# Reading the interface of a minibinder against a bacterial hydrolase

The target is L-2-amino-thiazoline-4-carboxylic acid hydrolase from Actinomycetota: MDEIAALEQSRAETRSAFENRALMYAYIYDELEAELGAERATAIMKRAVFRRGLEIGEKYRSAADAGDLAEVGRMFVEGSPVGGALFEPGIESFEQGSGSIVLRMTGCPLKDAWRAAGYSAEQIDHLCDIAAAVDHGTFEGAGLDLRFLDRQACVGSDACLLELRLRER

The starting design is a 77-residue minibinder: GEKILSEEKIEELKKWFFDEVVKPYGNVSNKPLKLRLDDLDYSFYYLLIYGKVTEEEGEKLLEEGKKLKEELKKAKQ

Structure prediction before any mutation:
């Protein structure tokens, strides 16, 4: 298999893995909701996703502890799967010394998979809220304050905008 | 070091946030306020337990919750 063909196969498998994760989120939520109600189902899933975020956040801790938000932003963009083709990450705004940075994502393979599976806009918004627990776990676990200035699954939105702020100490 | 919040204080903050913010104002339709509520929900229910939050950080979190409560009150019909 030549190198170009192997790369394209790897990219396709990566996208498929995200699609599978998205469907498992949705199906697991549906089963939990049917048995326990929406409130309990949501809490269980957010707890699990947040804990995974805490693990991911360990890699950001050194840069966050140093107050190096430029490095946090670089790691976020460069660490995105498939060279950024899936989530389309970027830096929306950053000024050195300001104590904050706004990260951006304009793509979401989870959102795309839920839409293709026929979930409503309201259902997708809720599943995105559950999935956002990973970002909260990652950056809050690393010691930063996170605010979503926007989430791309919200009505009228076209991007996720994550404002990270250094915590005062 | 800073002193980490006790389990008793964590439960007190979680109960306060639910009783005083989420229960009375959680159906907000204003998108900026909805997003702020979603963000604080993570902090009050997950970060406090798993993030080993200091007493000072907990006080700042409570302050943010009180600010959000006041804004939600103004936005309610």
């Amino acid at each position: 298999m030549d190198e170009i063909a192997a790369l394209e196969q790897s990219r396709a498998e990566t996208r498929s893995a995200f699609e599978n994760r998205a469907l498992m989120y949705a199906y697991i939520y549906d089963e939990l909701e049917a048995e326990l109600g929406a409130e309990r189902a949501t809490a269980i899933m957010k707890r699990a996703v947040f804990r995974r975020g805490l693990e991911i956040g360990e890699k950001y801790r050194s840069a966050a502890d140093a107050g190096d938000l430029a490095e946090v932003g670089r790691m976020f963009v460069e660490g995105s799967p498939v060279g950024g083709a899936l989530f389309e990450p970027g830096i929306e705004s950053f000024e050195q010394g300001s104590g904050s940075i706004v990260l951006r994502m304009t793509g979401c393979p989870l959102k795309d998979a839920w839409r293709a599976a026929g979930y409503s806009a309201e259902q997708i918004d809720h599943l995105c809220d559950i999935a956002a627990a990973v970002d909260h776990g990652t950056f809050e676990g690393a010691g930063l304050d996170l605010r979503f200035l926007d989430r791309q699954a919200c009505v009228g939105s076209d991007a996720c905008l994550l404002e990270l702020r250094l915590r005062e100490r | 070091g800073e002193k980490i919040l006790s389990e008793e204080k964590i439960e007190e903050l979680k109960k306060w946030f639910f009783d005083e913010v989420v229960k009375p104002y959680g159906n907000v339709s204003n998108k900026p306020l909805k997003l702020r509520l979603d963000d604080l929900d993570y902090s009050f229910y997950y970060l406090l337990i798993y993030g080993k939050v200091t007493e000072e950080e907990g006080e700042k979190l409570l302050e943010e919750g009180k600010k959000l409560k006041e804004e939600l009150k103004k936005a309610k019909q």

The target site spans helices carrying Lys46, Arg47, Phe50, Asp125 and His136, a strand ending at Asp150, and a loop running from Arg151 to Ser157. The binder meets it mainly through its second helix. All structures and binding effects here come from computation, not from experiment. Each variant is built on the best design so far, the incumbent, and compared with it.

## L35E

Problem: Binder Leu35, in the second helix, rests against target Asp150 and Arg151. How does glutamate fare there?

Solution: Predicted affinity decreases, and no reliable pose emerges. Losing hydrophobic surface and placing an acid beside target Asp150 may outweigh any attraction to Arg151.

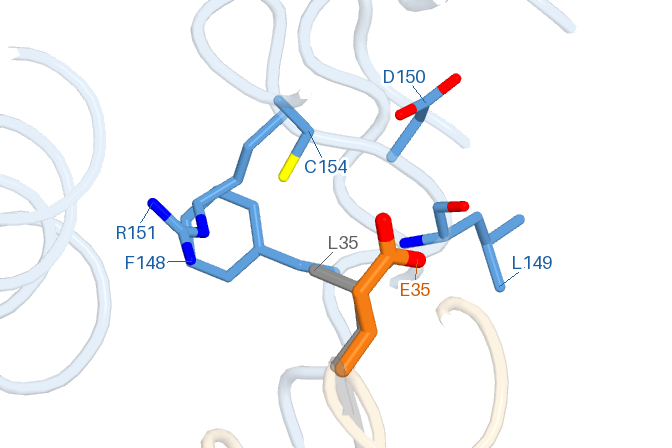
L35E laid onto the incumbent's pose near target Asp150 and Arg151, with the old side chain gray, the new one orange and target residues blue. Dashes in these pictures mark polar contacts in a single prediction; only those that persist from model to model count as bonds in the text.

## Y46F

Problem: Further along that helix, binder Tyr46 lies against target Lys46, Arg47 and Phe50. What does removing its hydroxyl do?

Solution: Predicted affinity is essentially unchanged, so tyrosine stays. Phenylalanine touches the same residues, suggesting that the hydroxyl contributes little.

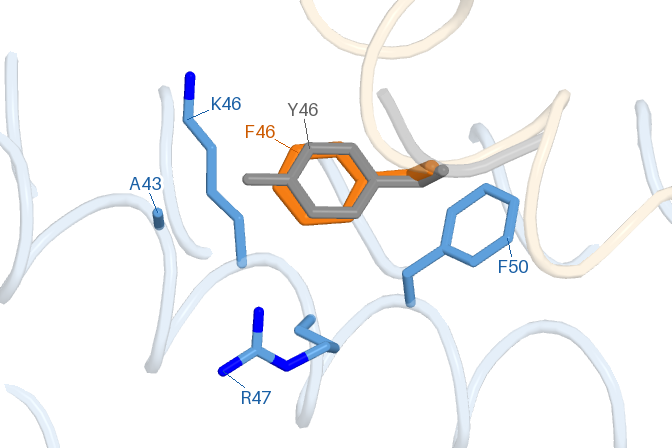
Y46F beside target Lys46, Arg47 and Phe50.

## K31N/R36E

Problem: Binder Lys31 forms a salt bridge with target Asp150 and a hydrogen bond with Ser157, while binder Arg36 has no lasting partner. What follows when they become asparagine and glutamate?

Solution: The variant scores below the incumbent. Its placement is uncertain. Losing the lysine's contacts is a plausible cause, though neither substitution is tested alone.

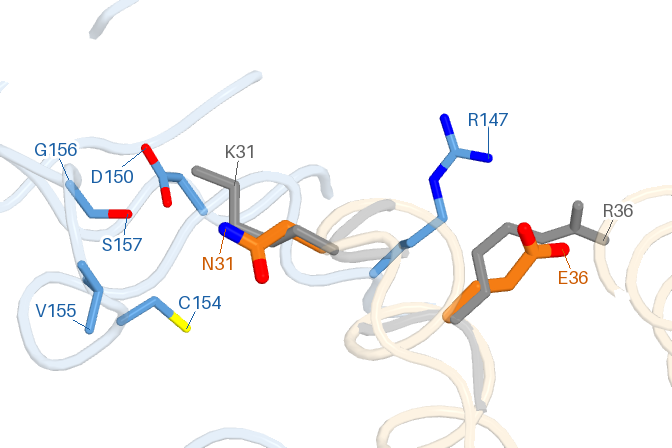
K31N/R36E with target Arg147, Asp150 and Ser157.

## L35N/Y46R

Problem: Binder Leu35 covers target Asp150 and Arg151, and binder Tyr46 covers target Lys46, Arg47 and Phe50. How do asparagine and arginine compare?

Solution: The pair is expected to reduce affinity, and the binding mode is unresolved. Asparagine offers less nonpolar surface, and arginine brings positive charge to a basic patch, so either could be responsible.

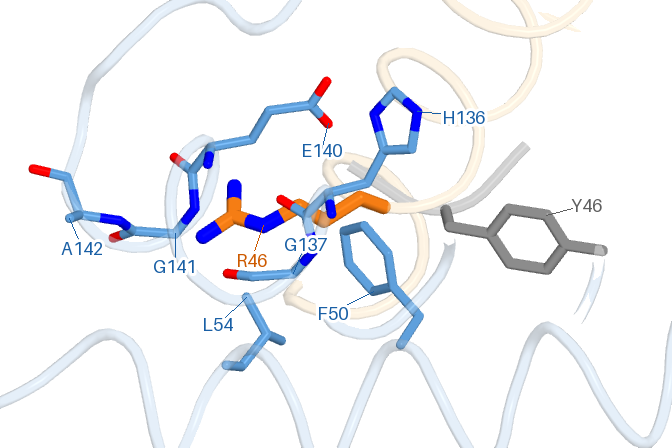
Y46R laid onto the incumbent's pose near target Phe50, His136 and Glu140.

## Y42T/E57D

Problem: Binder Tyr42 contacts target Lys46, Ala133 and His136 and hydrogen-bonds to the backbone of Asp129 and Ala133. Glu57, in the binder's third helix, pairs with target Arg169. What happens with the smaller threonine and aspartate?

Solution: Predicted affinity increases, and both substitutions are carried forward. Thr42 hydrogen-bonds to target Lys46 and touches Phe50, Ala133 and His136, while binder Asp57 has no persistent contact. Binder Phe18, Asp38 and Ser43 gain contacts with target Glu39, Asp129 and Glu140, respectively. Threonine may let the helix settle more closely, but the two effects cannot be separated.

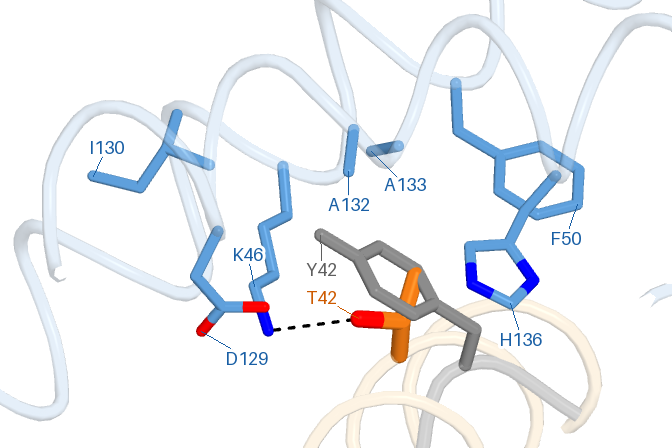
Y42T among target Lys46, Ala133 and His136.

## L35Y/Y46V

Problem: Binder Leu35 sits by target Asp150 and Arg151, and binder Tyr46 now meets target Arg47 and Phe50. What comes of enlarging the first to tyrosine and shrinking the second to valine?

Solution: This variant scores above the incumbent and replaces it. Tyr35 lies along target Phe148 through Arg151 and reaches Cys154, hydrogen-bonding to Asp150 and the Arg151 backbone. Binder Val46 keeps its predecessor's partners, while binder Lys31 trades its salt bridge for a hydrogen bond to the target's Val155 backbone. The ring's broad contact may explain the gain, though valine could contribute.

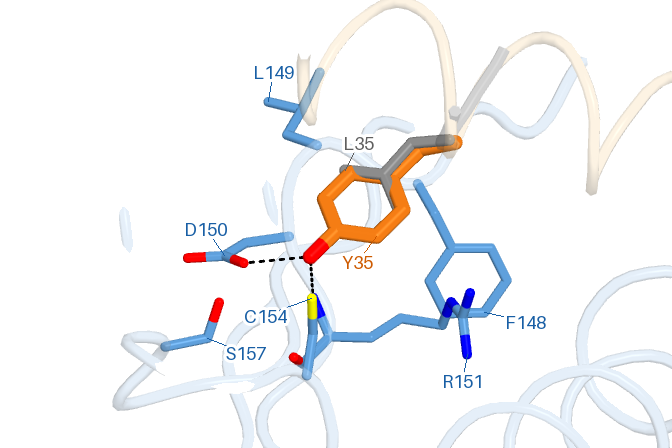
L35Y beside target Asp150, Arg151 and Cys154.

## K31Y/I49K

Problem: Binder Lys31 touches target Cys154 and hydrogen-bonds to Val155 and Ser157. Binder Ile49 leans on target Arg47 and Phe50. How do tyrosine at 31 and lysine at 49 perform?

Solution: Predicted affinity decreases sharply, with no dependable pose. Tyrosine may fit the loop poorly, and the new lysine may be repelled by target Arg47.

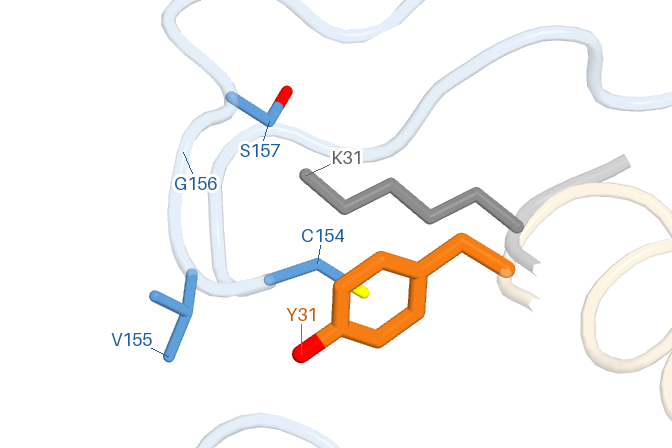
K31Y at the target loop from Cys154 to Ser157.

## K31R

Problem: Arginine preserves the charge of binder Lys31, which engages target Cys154, Val155 and Ser157. What does this exchange do alone?

Solution: It is expected to reduce affinity. Arg31 gains a salt bridge to target Asp150 and a hydrogen bond to the Gly156 backbone, but lacks lysine's bonds to Val155 and Ser157. Lysine's geometry apparently matters beyond its charge.

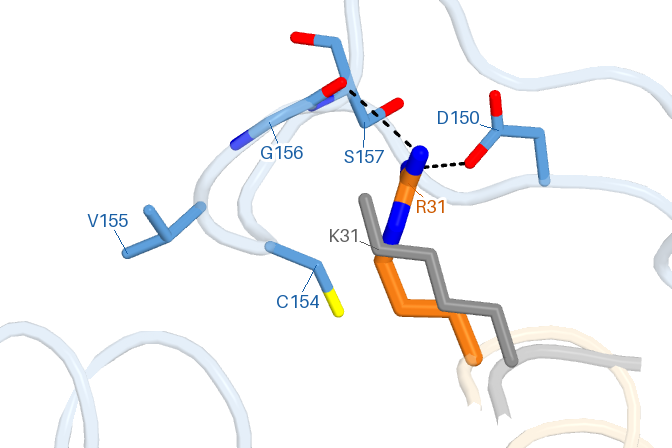
K31R with target Asp150, Gly156 and Ser157.

## Y35S/T42F

Problem: Binder Tyr35 spans the target's strand and loop, while binder Thr42 meets target Lys46, Ala133 and His136. What if they become serine and phenylalanine?

Solution: The variant scores far below the incumbent and cannot be placed with confidence. Serine probably cannot cover tyrosine's footprint, and phenylalanine lacks the hydroxyl that bonds to target Lys46.

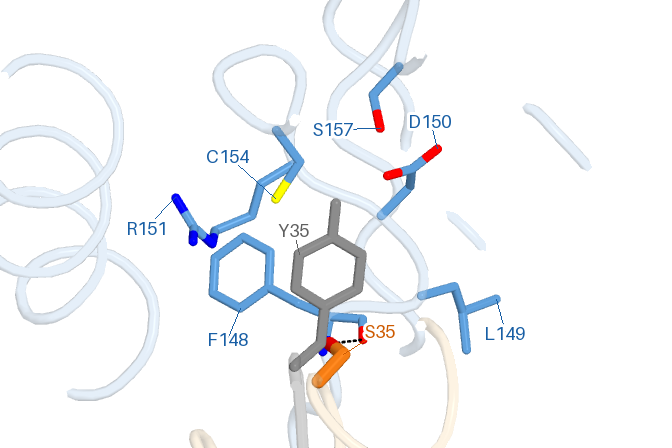
Y35S near target Asp150, Arg151 and Cys154.

## K34L

Problem: Binder Lys34 forms a salt bridge with target Asp125 and touches Cys154, but sits near the positive Arg151. What is the net effect of an uncharged leucine?

Solution: Predicted affinity decreases. Leu34 only grazes target Asp125 and Arg151, suggesting that the salt bridge is worth more than relief from repulsion.

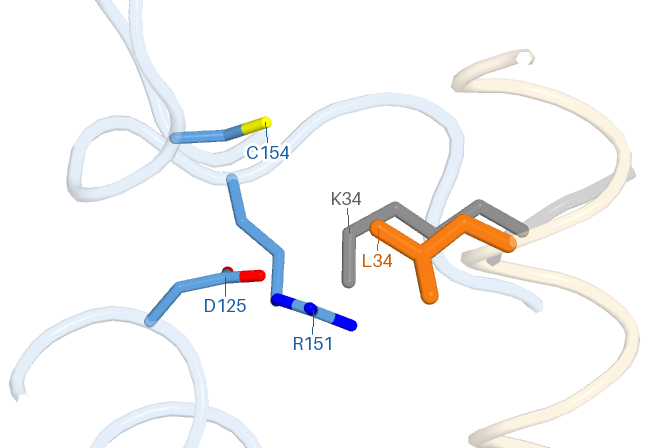
K34L with target Asp125, Arg151 and Cys154.

## K31R/Y45F

Problem: Binder Lys31 bonds to target Val155 and Ser157, and binder Tyr45 rests on target Ala43. How does arginine at 31 combine with phenylalanine at 45?

Solution: Together they score below the incumbent. Phe45 adds contact with target Lys46, while binder Arg31 again switches to target Asp150 and Gly156. Since K31R alone is unfavorable, the effect of Y45F remains unclear.

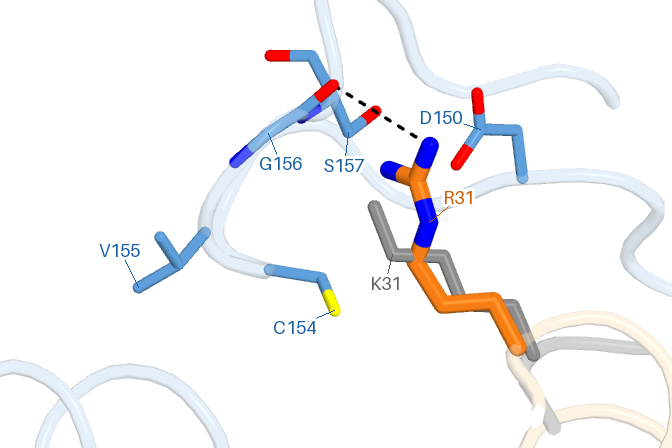
K31R beside target Asp150, Cys154 and Gly156.

## K31R/Y35R

Problem: Binder Lys31 and Tyr35 both touch target Cys154, and the tyrosine bonds to the target's acidic Asp150. What do two arginines do here?

Solution: They are expected to reduce affinity greatly, and no convincing complex emerges. The drop exceeds that for K31R alone, suggesting that a flexible cation is a poor replacement for the ring beside target Arg151.

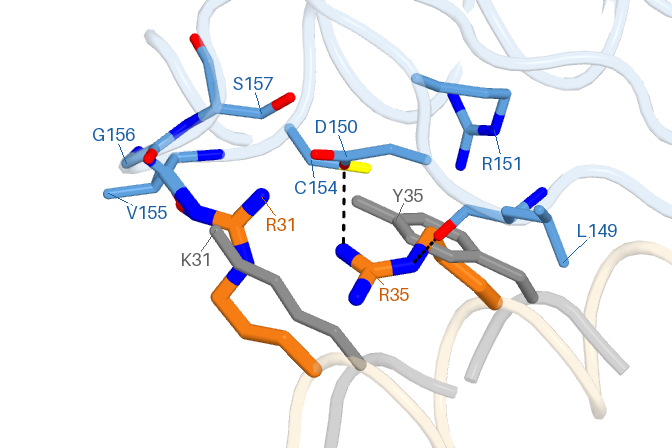
K31R/Y35R near target Asp150, Arg151 and Cys154.

## Y35N/Y50F

Problem: Binder Tyr35 covers the target's strand and loop, and binder Tyr50 contacts target Phe50 and Leu54. What results from asparagine at 35 and phenylalanine at 50?

Solution: Predicted affinity decreases steeply. Asn35 hydrogen-bonds to target Arg151 and the Leu149 backbone but packs only against Phe148, and binder Lys31 loses part of its hold on the loop. The new phenylalanine keeps the old partners and adds target Glu140, so lost packing around binder position 35 seems the likelier cause.

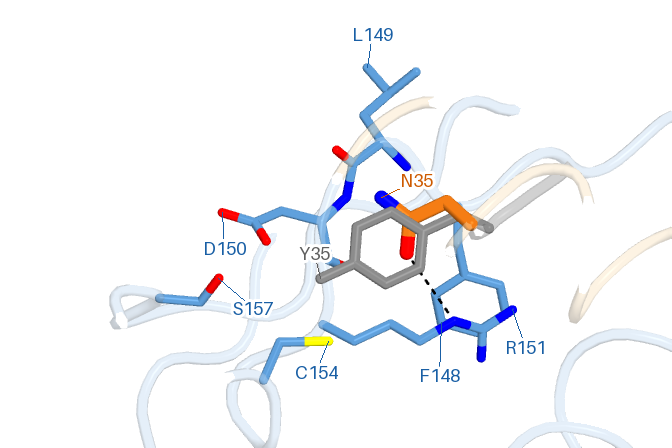
Y35N with target Phe148, Leu149 and Arg151.

## V46A

Problem: Binder Val46 touches target Arg47 and Phe50. What happens when it is trimmed to alanine?

Solution: The substitution is expected to enhance affinity, and this variant becomes the incumbent. Ala46 retains both contacts, binder Tyr45 gains a hydrogen bond to target Glu39, and binder Leu47 meets target Phe50. A smaller side chain probably lets its neighbors approach the target.

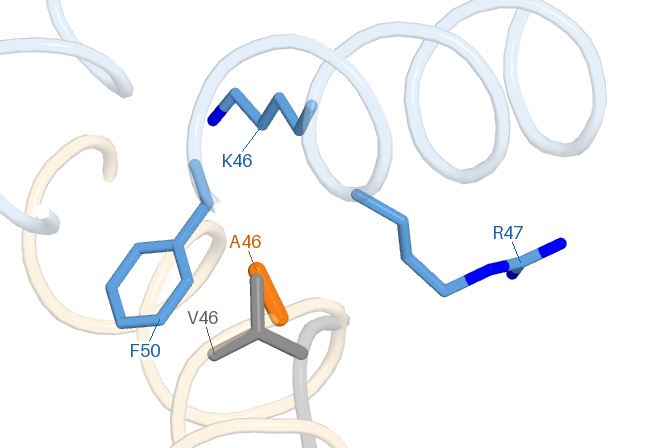
V46A beside target Lys46, Arg47 and Phe50.

## K34E/I49L

Problem: Binder Lys34 pairs with target Asp125 near Arg151, and binder Ile49 touches target Arg47. How does glutamate at 34 fare alongside leucine at 49?

Solution: The variant scores far below the incumbent. Glu34 forms a salt bridge with target Arg151 but faces the negative Asp125. Binder Leu49 keeps contact with target Arg47, which binder Ala46 loses. Taken with K34L, this suggests that pairing with Asp125 matters, although I49L may share the blame.

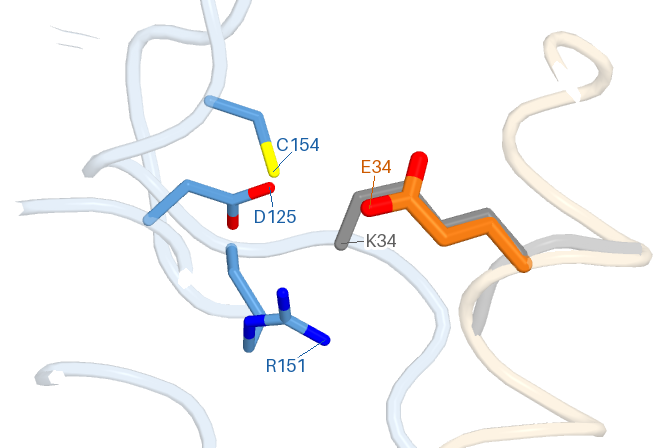
K34E with target Asp125 and Arg151.

## Y35Q

Problem: Binder Tyr35 lies against target Leu149 through Arg151 and Cys154, hydrogen-bonding to Asp150, Ser157 and the Arg151 backbone. How does glutamine, another hydrogen-bonding residue, compare?

Solution: Predicted affinity decreases greatly, leaving no trustworthy pose. This lone substitution suggests that polar groups are insufficient without the ring's broad, rigid surface.

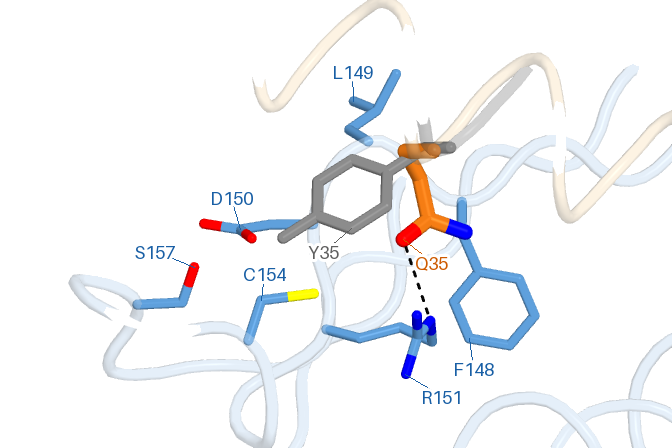
Y35Q among target Asp150, Arg151, Cys154 and Ser157.

## What this target wants

The best design carries L35Y/Y42T/Y46A/E57D and scores far above the start: GEKILSEEKIEELKKWFFDEVVKPYGNVSNKPLKYRLDDLDTSFYALLIYGKVTEEDGEKLLEEGKKLKEELKKAKQ

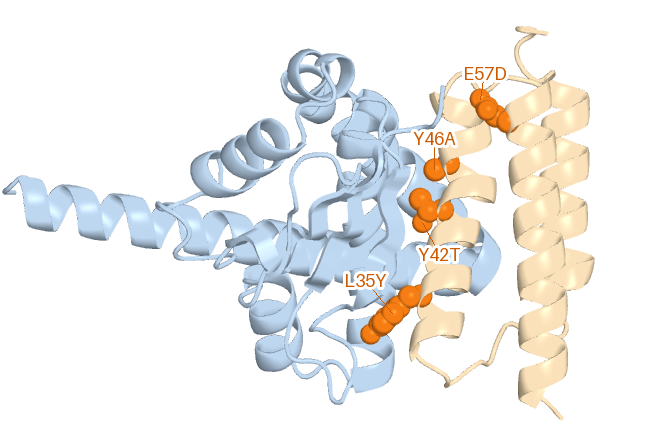
The final complex, with the target pale blue, the binder pale orange and side chains that differ from the start as orange spheres.

The predictions favor a binder helix anchored by tyrosine at 35, which both packs and hydrogen-bonds against the target's strand and loop. Nearby, they favor lysine at 31 for the target's Val155 and Ser157, and lysine at 34 for its Asp125. Binder Asp38, Asp39 and Asp41 engage target Arg151, His136 and Lys46, respectively, though no variant tests them.

Against the target's helices, the predictions favor small side chains: alanine at binder position 46 and, less certainly, threonine at 42, which arrives together with Asp57. They argue against replacing Tyr35 with a nonaromatic polar or charged residue, removing the positive charge at 34, or exchanging Lys31 even for arginine. A new salt bridge can accompany lower predicted affinity when it displaces existing contacts.